The target is the circadian clock protein KaiB from a Deltaproteobacteria bacterium: MKPSKNSPATACEPFKFILFVAGQELNSVLAGENLRRLCQEHLPGRHSIEIIDVFQNMEIAFKNNIIITPTLIKVAPDPTVTIFGNLSDSKKLMHVLRP

The starting design is a 94-residue helical minibinder: MSEKEAIREFIILIFDSVIGDDISLEKVRKNLKKAVKRYFPKFEDEVLELFKELIRIAEEQIKKSDDEDIKRILEGLLKLFKEALKEVEERKKQ

The two are predicted to dock like this:
Amino acid sequence: MKPSKNSPATACEPFKFILFVAGQELNSVLAGENLRRLCQEHLPGRHSIEIIDVFQNMEIAFKNNIIITPTLIKVAPDPTVTIFGNLSDSKKLMHVLRP
Amino acid sequence: MSEKEAIREFIILIFDSVIGDDISLEKVRKNLKKAVKRYFPKFEDEVLELFKELIRIAEEQIKKSDDEDIKRILEGLLKLFKEALKEVEERKKQ
């Protein structure tokens, strides 16, 4: 049989994102909105998003090497990817969604 | 003011400098000078160690970034952090 009936489960592997924000700063709010929208559009039911406010979680921010906000980290699947900014340019995130 | 509170405020002041669309190296330089003046006289070793950590972080992030505009910002921050560390080290010797 030449046709593949079993696709690898790569597209089914959940994406895990952590978004570091600074309170309710405009670019932090935009990053959250853009991330949620793009994940719903391209990864419905296959993603998780954790929002971490740097001012409330400075130890976590330093452990993750965060000195610019907003900053997005894709922690799963490998490889880990970091994206800076408010995610208005969806090209950066779309590259992360397609390994 | 406790050491823990001072370090927290120092970090907040730095983060204020790098938030949003108006990231300005002039604002960062100004805030770094303010933070050193306010916190260094009492927390010499802690300020020094924080700048060393900021430098390490900036260098790591430059290596991770594919975006030339972000790299340029990070390189500017790195230069300013190194200048601040040098100032703190010279003041500590006095």

The site on KaiB is largely hydrophobic. It takes in V54 and F55 on a loop, M58, A61 and F62 on a helix, the loop from N65 to P70, and F84 on a strand, with A22, E25 and N27 nearby. The binder faces it with helices 1, 3 and 4 and the loop after helix 1.

All structures and outcomes here are computed, not measured. Mutations are always in the binder, and each mutant is built from and compared with the best design so far, the incumbent.

We begin with L54E. The binder's L54, in helix 3, only grazes target F62 and I67. Relative to the incumbent, L54E is predicted to weaken the association greatly. The mutant cannot be placed on KaiB with confidence, so we have no new contacts to read. A charge among hydrophobic side chains is costly to bury, and it may disturb the binder's own core as well as the interface. We discard it.

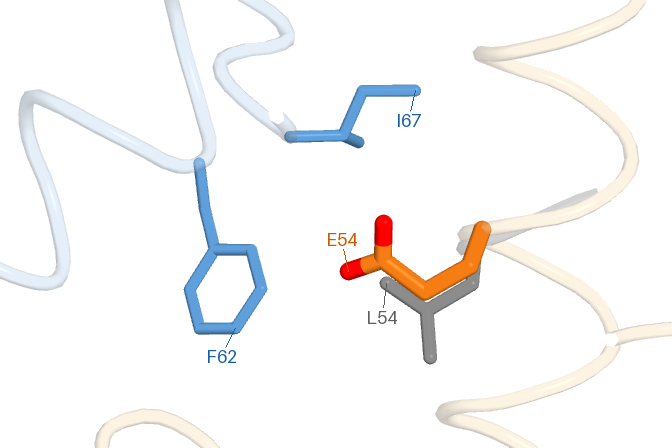
L54E beside target F62 and I67, with the old side chain in gray, the new one in orange and target residues in blue. Here and below, any dashes link polar atoms that lie close in one sampled model; only those that persist from model to model count as bonds in the text.

Next comes A58V+L77F. The binder's A58, in helix 3, brushes target I67, while L77, in helix 4, rests on target I68. This variant is predicted to be a weaker binder than the incumbent, and its placement is again uncertain. Both mutations add bulk, so crowding is a plausible cause, though we cannot say at which position. Neither is kept.

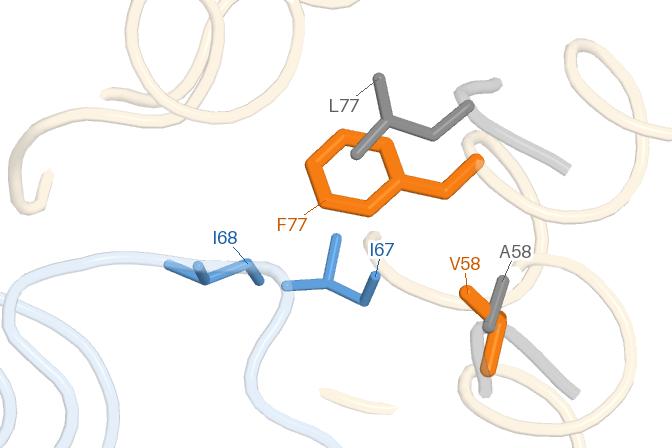
A58V and L77F with target I67 and I68.

Consider I11Y+I12R+I57M. In the binder's helix 1, I11 just reaches target M58, and I12 lies against target F55 and M58. In helix 3, I57 meets target F62, N65 and I67. Our model suggests that the combination enhances recognition of KaiB. Y11 spreads across target V54, F55, M58 and F62, R12 retains F55, and M57 adds I66. Elsewhere, binder I23 gains target I68, and binder E60 and Q61 gain target N65. A broad ring and a flexible methionine probably fill the site more fully, but we cannot divide the credit. This mutant becomes the incumbent.

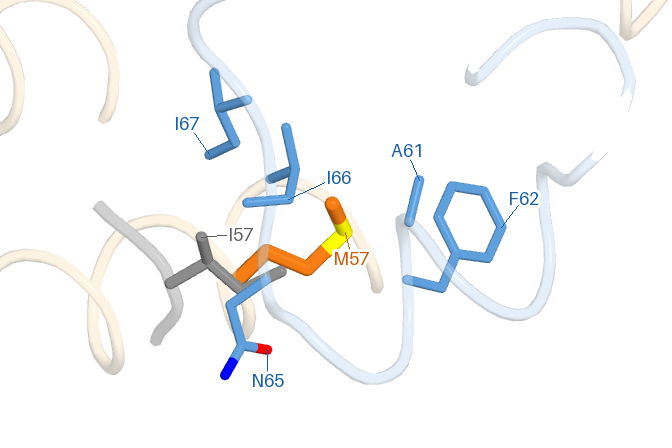
I57M among target A61, F62, N65, I66 and I67.

In the loop after helix 1, I19M replaces a residue that now touches target E25 and N27. The prediction is that it binds about as tightly as the incumbent. M19 keeps target E25 and exchanges N27 for A22 and F55, apparently an even trade. I19 stays.

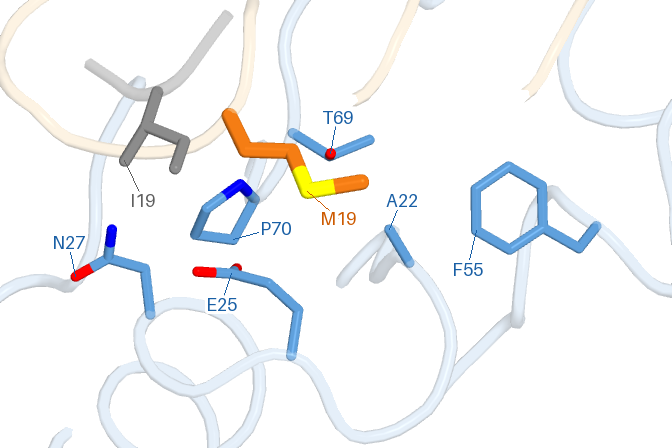
I19M with target A22, E25, N27 and F55 among its neighbors.

Now take R12W+F15Y+I73A. The binder's R12 lies on target F55, F15 on target I67 and T69, and I73 lightly on target I68. What these mutations do to predicted binding is weaken it. W12 still meets F55, and A73 has no lasting contact. Y15 adds target V54, F55 and I66, with a hydrogen bond to the I66 backbone, and binder Q61 bonds to the backbone of target I67. More contacts, then, need not mean a better design. Shortening I73 may leave a cavity, but the cause is not isolated. We drop the set.

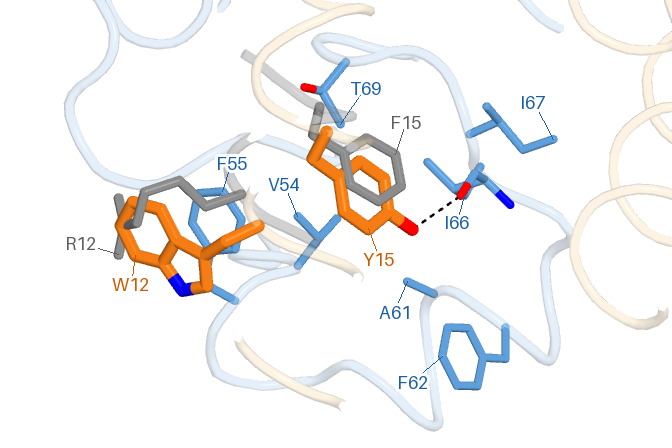
F15Y and R12W near target V54, F55, I66, I67 and T69.

F15I changes the helix 1 phenylalanine alone, removing its ring from target I67 and T69. Relative to the incumbent, it strengthens the modelled association. I15 sits on target F55 and I67, and binder V18 also comes onto I67. Here the credit belongs to a single mutation. A compact, branched side chain probably suits this space and lets the adjoining loop settle against KaiB. We carry F15I forward.

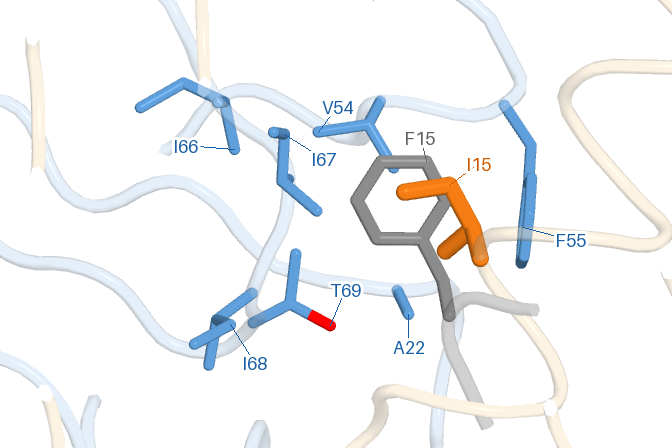
F15I with target F55, I67, T69 and their neighbors.

I23W+D67E alters two binder loops. I23 leans on target I68, and D67 forms a salt bridge with target K92. This variant is predicted to be no different from the incumbent in binding. E67 preserves the salt bridge, as another acid might, while W23 finds no consistent partner. Binder V18 loses target I67, and binder G20 loses its backbone hydrogen bond to target T69. The contacts do not explain why these losses cost so little. The incumbent stands.

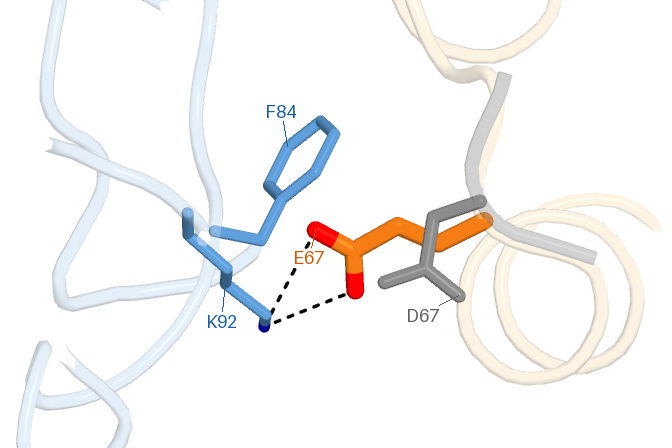
D67E with target F84 and K92.

In L50K+E60Q+L77D, the binder's L50 starts against target F62, E60 against target N65, and L77 at the fringe of target I67 and I68. Our model suggests that these mutations severely hinder recognition, and it yields no reliable bound arrangement. Two leucines have become charged, which seems a likelier cause than the mild E60Q, although none is tested alone. We keep none of them.

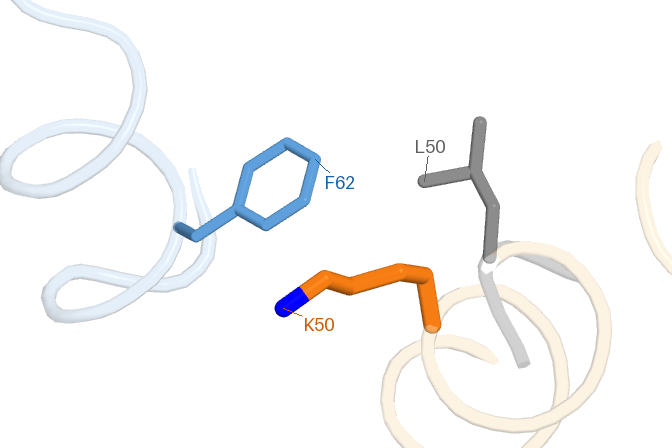
L50K near target F62, with the mutant laid onto the earlier design's pose.

Turn to R12L+G20N+M57F. Binder R12 touches target F55, G20 pairs backbone to backbone with target T69, and M57 covers target F62, N65, I66 and I67. The mutant is probably looser than the incumbent, according to the prediction. L12 adds target M58, but N20 lacks the backbone bond and only skims target E25, N27 and T69, while F57 misses I66. The hydrogen bond from binder R56 to target N65 also goes. The loop may need glycine's conformational freedom, or a rigid ring may fit poorly at 57. The set is discarded.

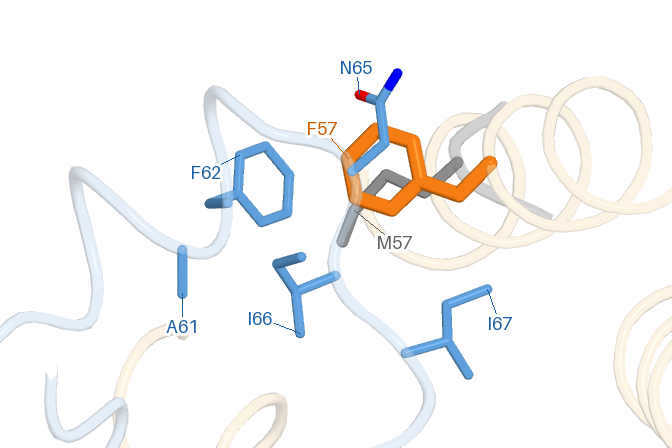
M57F among target A61, F62, N65, I66 and I67.

I14V trims a helix 1 residue that has no persistent contact with KaiB. What it does to predicted binding is leave it essentially as is. V14 likewise stays clear of the target, although binder E53 picks up target F62. Losing a methyl group away from the interface seems to matter little, and the incumbent is retained.

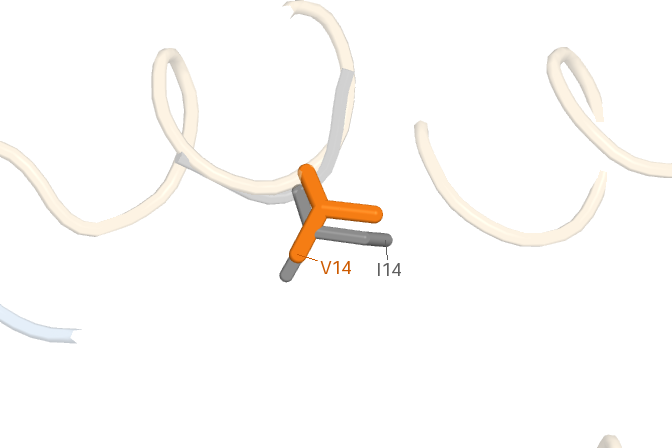
I14V, with no target residue close enough to be drawn.

Next is I7L+E68P+I70V. The binder's I7 grazes target M58, E68 makes no regular contact, and I70 rests on target F84. Relative to the incumbent, the mutations do not appreciably alter the computed association. L7 and V70 keep the same partners, and P68 has none. The hydrophobic swaps are conservative, and proline is often tolerated near the start of a helix, as here in helix 4. Nothing is carried forward.

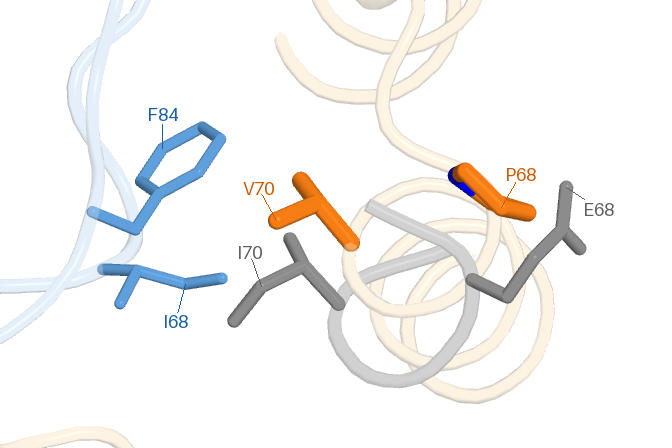
I70V and E68P with target I68 and F84.

R56E+A58I+E60P lies entirely in helix 3. Binder R56 hydrogen-bonds to target N65, E60 packs against that same asparagine, and A58 brushes target I67. This variant is expected to be a weaker binder than the incumbent. I58 makes fuller contact with I67, but E56 and P60 both let go of KaiB. Losing that hold on N65 is one likely cause, and a proline interrupting the helix's backbone hydrogen bonds is another. We set it aside.

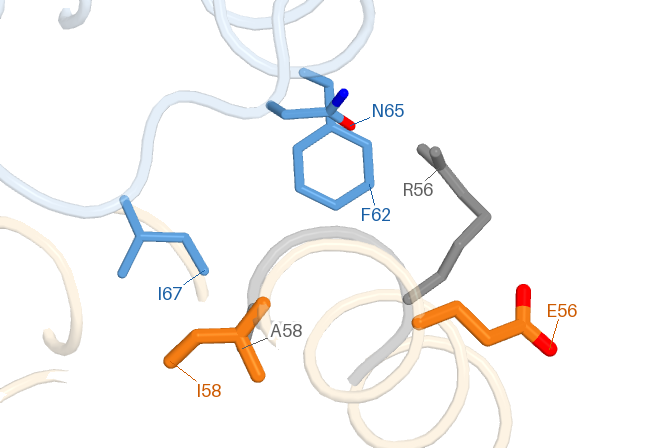
R56E and A58I with target F62, N65 and I67.

With R12Y+I15L+R56L, we change binder R12, which lies on target F55, I15, which meets target F55 and I67, and R56, which bonds to target N65. Our model suggests that this greatly hinders recognition. Y12 stays on F55, L15 exchanges F55 for target V54, and L56 falls out of contact. Leucine cannot supply arginine's hydrogen bond, and at 15 it branches differently from isoleucine, so either change could contribute. The incumbent remains.

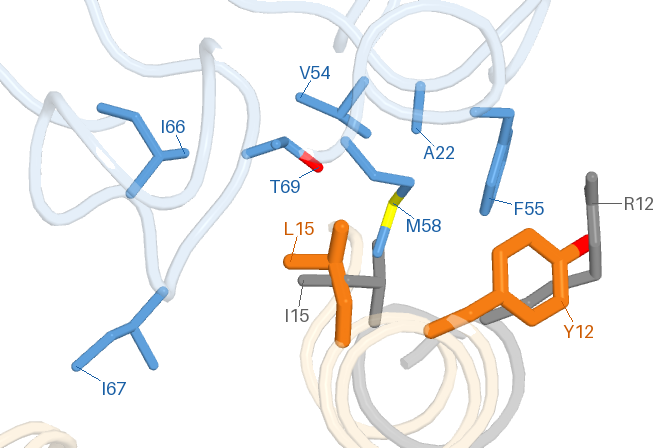
I15L and R12Y near target V54, F55, M58 and I67.

Now consider Y11V+L54V+L77F. In the incumbent, Y11 packs against target M58 and F62 and hydrogen-bonds to the backbone of target I66. Binder L54 lightly touches target I67, and L77 both I67 and I68. The prediction is for far looser binding, with no dependable placement on KaiB. Valine has neither tyrosine's reach nor its hydroxyl, and the other mutations may upset packing between the binder's helices. All are dropped.

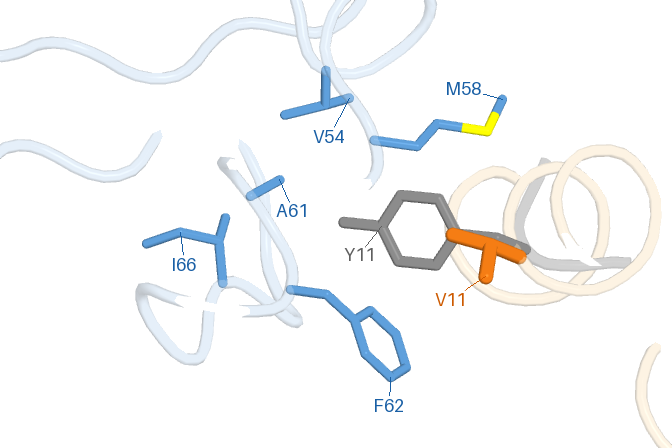
Y11V with target V54, M58, A61, F62 and I66.

Y11I+K30E+M57I restores two starting residues and reverses a charge in helix 2. Binder Y11 and M57 both engage target F62 and I66, whereas K30 is off the interface. What this does to predicted binding is weaken it sharply. I11 and E30 have no stable contacts, and I57 misses target I66. Binder E60 also loses target N65, and binder D67 its salt bridge. This supports the inference that Y11 and M57 matter, at least as a pair, and we keep both.

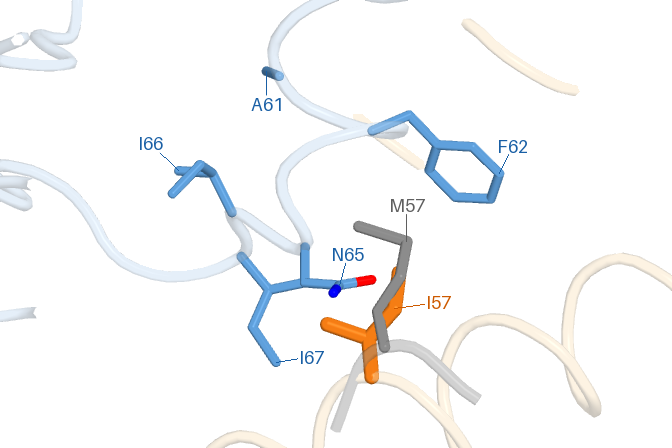
M57I among target A61, F62, N65, I66 and I67.

F10I+D22E changes a helix 1 residue and a loop residue, neither in steady contact with KaiB. Relative to the incumbent, the pair is predicted to strengthen the association. The new side chains also stay off the target, yet binder R56 gains a hydrogen bond to the backbone of target F62, and binder F81 reaches target I67. The effect is presumably indirect, perhaps a small shift in the binder's helices. This is the new incumbent.

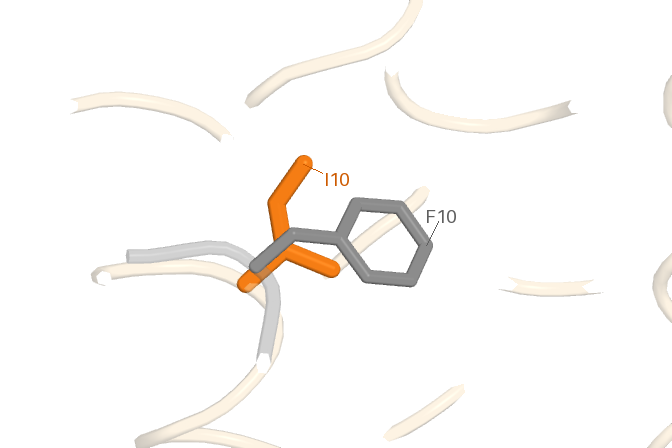
F10I, with no target residue near enough to be drawn.

In M57Y+D67Y+I70S, binder M57 starts on target F62, N65, I66 and I67, D67 is paired with target K92, and I70 lies on target F84. This variant is predicted to be a weaker binder than the incumbent. Y57 misses I66, as F57 and I57 do. Y67 packs on target V81 and K92, binder D69 takes over the salt bridge, and S70 still touches F84. Binder L50 and R56 lose their links to target F62. The ring at 57 may be displacing helix 3, though the other mutations could share the blame. We discard the set.

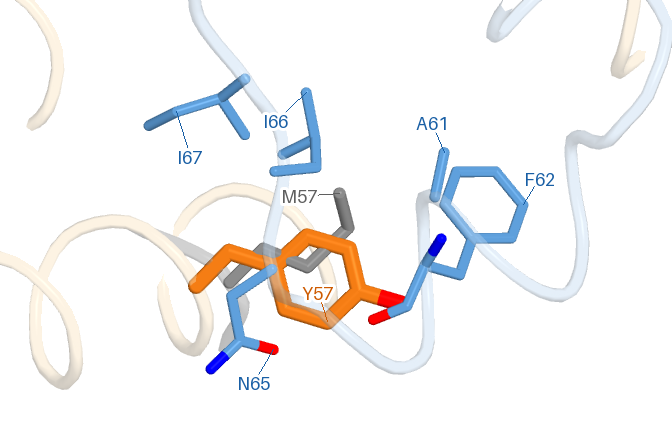
M57Y among target A61, F62, N65, I66 and I67.

I14V+K30E+D66E alters three binder residues that make no sustained contact with KaiB. Our model suggests that it enhances recognition. The replacements remain off the interface. Binder Y11 gains target F55, I15 gains target T69, and I19 trades target A22 for N27, while the salt bridge from binder D67 disappears. I14V alone made little difference earlier, which points to the other mutations or the combination, but the contacts give no clear mechanism. We keep all three.

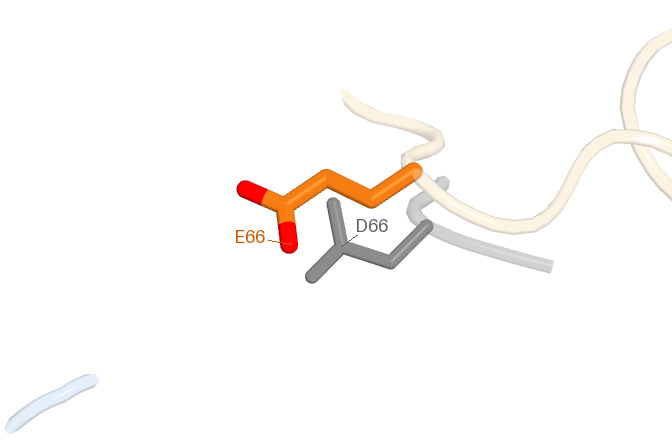
D66E, with no target residue close enough to be drawn.

This mutant, F10I+I11Y+I12R+I14V+F15I+D22E+K30E+I57M+D66E relative to the start, is the best overall. It is predicted to bind far better than the starting design, with a confidently modelled interface.

Its sequence is: MSEKEAIREIYRLVIDSVIGDEISLEKVRENLKKAVKRYFPKFEDEVLELFKELIRMAEEQIKKSEDEDIKRILEGLLKLFKEALKEVEERKKQ

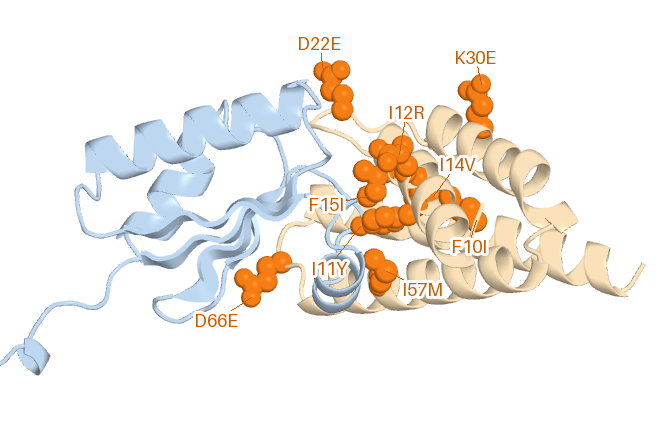
The final complex, with KaiB in pale blue, the binder in pale orange and side chains that differ from the start as orange spheres.

What does KaiB want from a binder? The predictions favor well-fitted hydrophobic side chains edged with hydrogen bonds. At binder position 11 they favor tyrosine, whose ring covers target V54, F55, M58 and F62 while it bonds to the I66 backbone. At 15 they favor a compact isoleucine against target F55, I67 and T69. At 57 they favor flexible methionine, the only residue tried there that reaches target I66. Of these, only I15 is supported by a single mutation.

Around this center, binder R8 bonds to the backbone of target F55 and R12 packs on its side chain. Binder V18 and G20 pair with the backbone of target T69, and R56, E60 and Q61 hold target N65. Hydrophobic residues at binder positions 50, 70 and 81 meet target F62, F84 and I67 respectively. The salt bridge to target K92 appears dispensable, and positions off the interface are worth varying.

The predictions argue most directly against an acid at binder position 54. On evidence from combined mutations, they also disfavor charges at 50 and 77, phenylalanine at 77, rings at 57, proline at 60, extra bulk at 58, and giving up Y11, G20 or R56.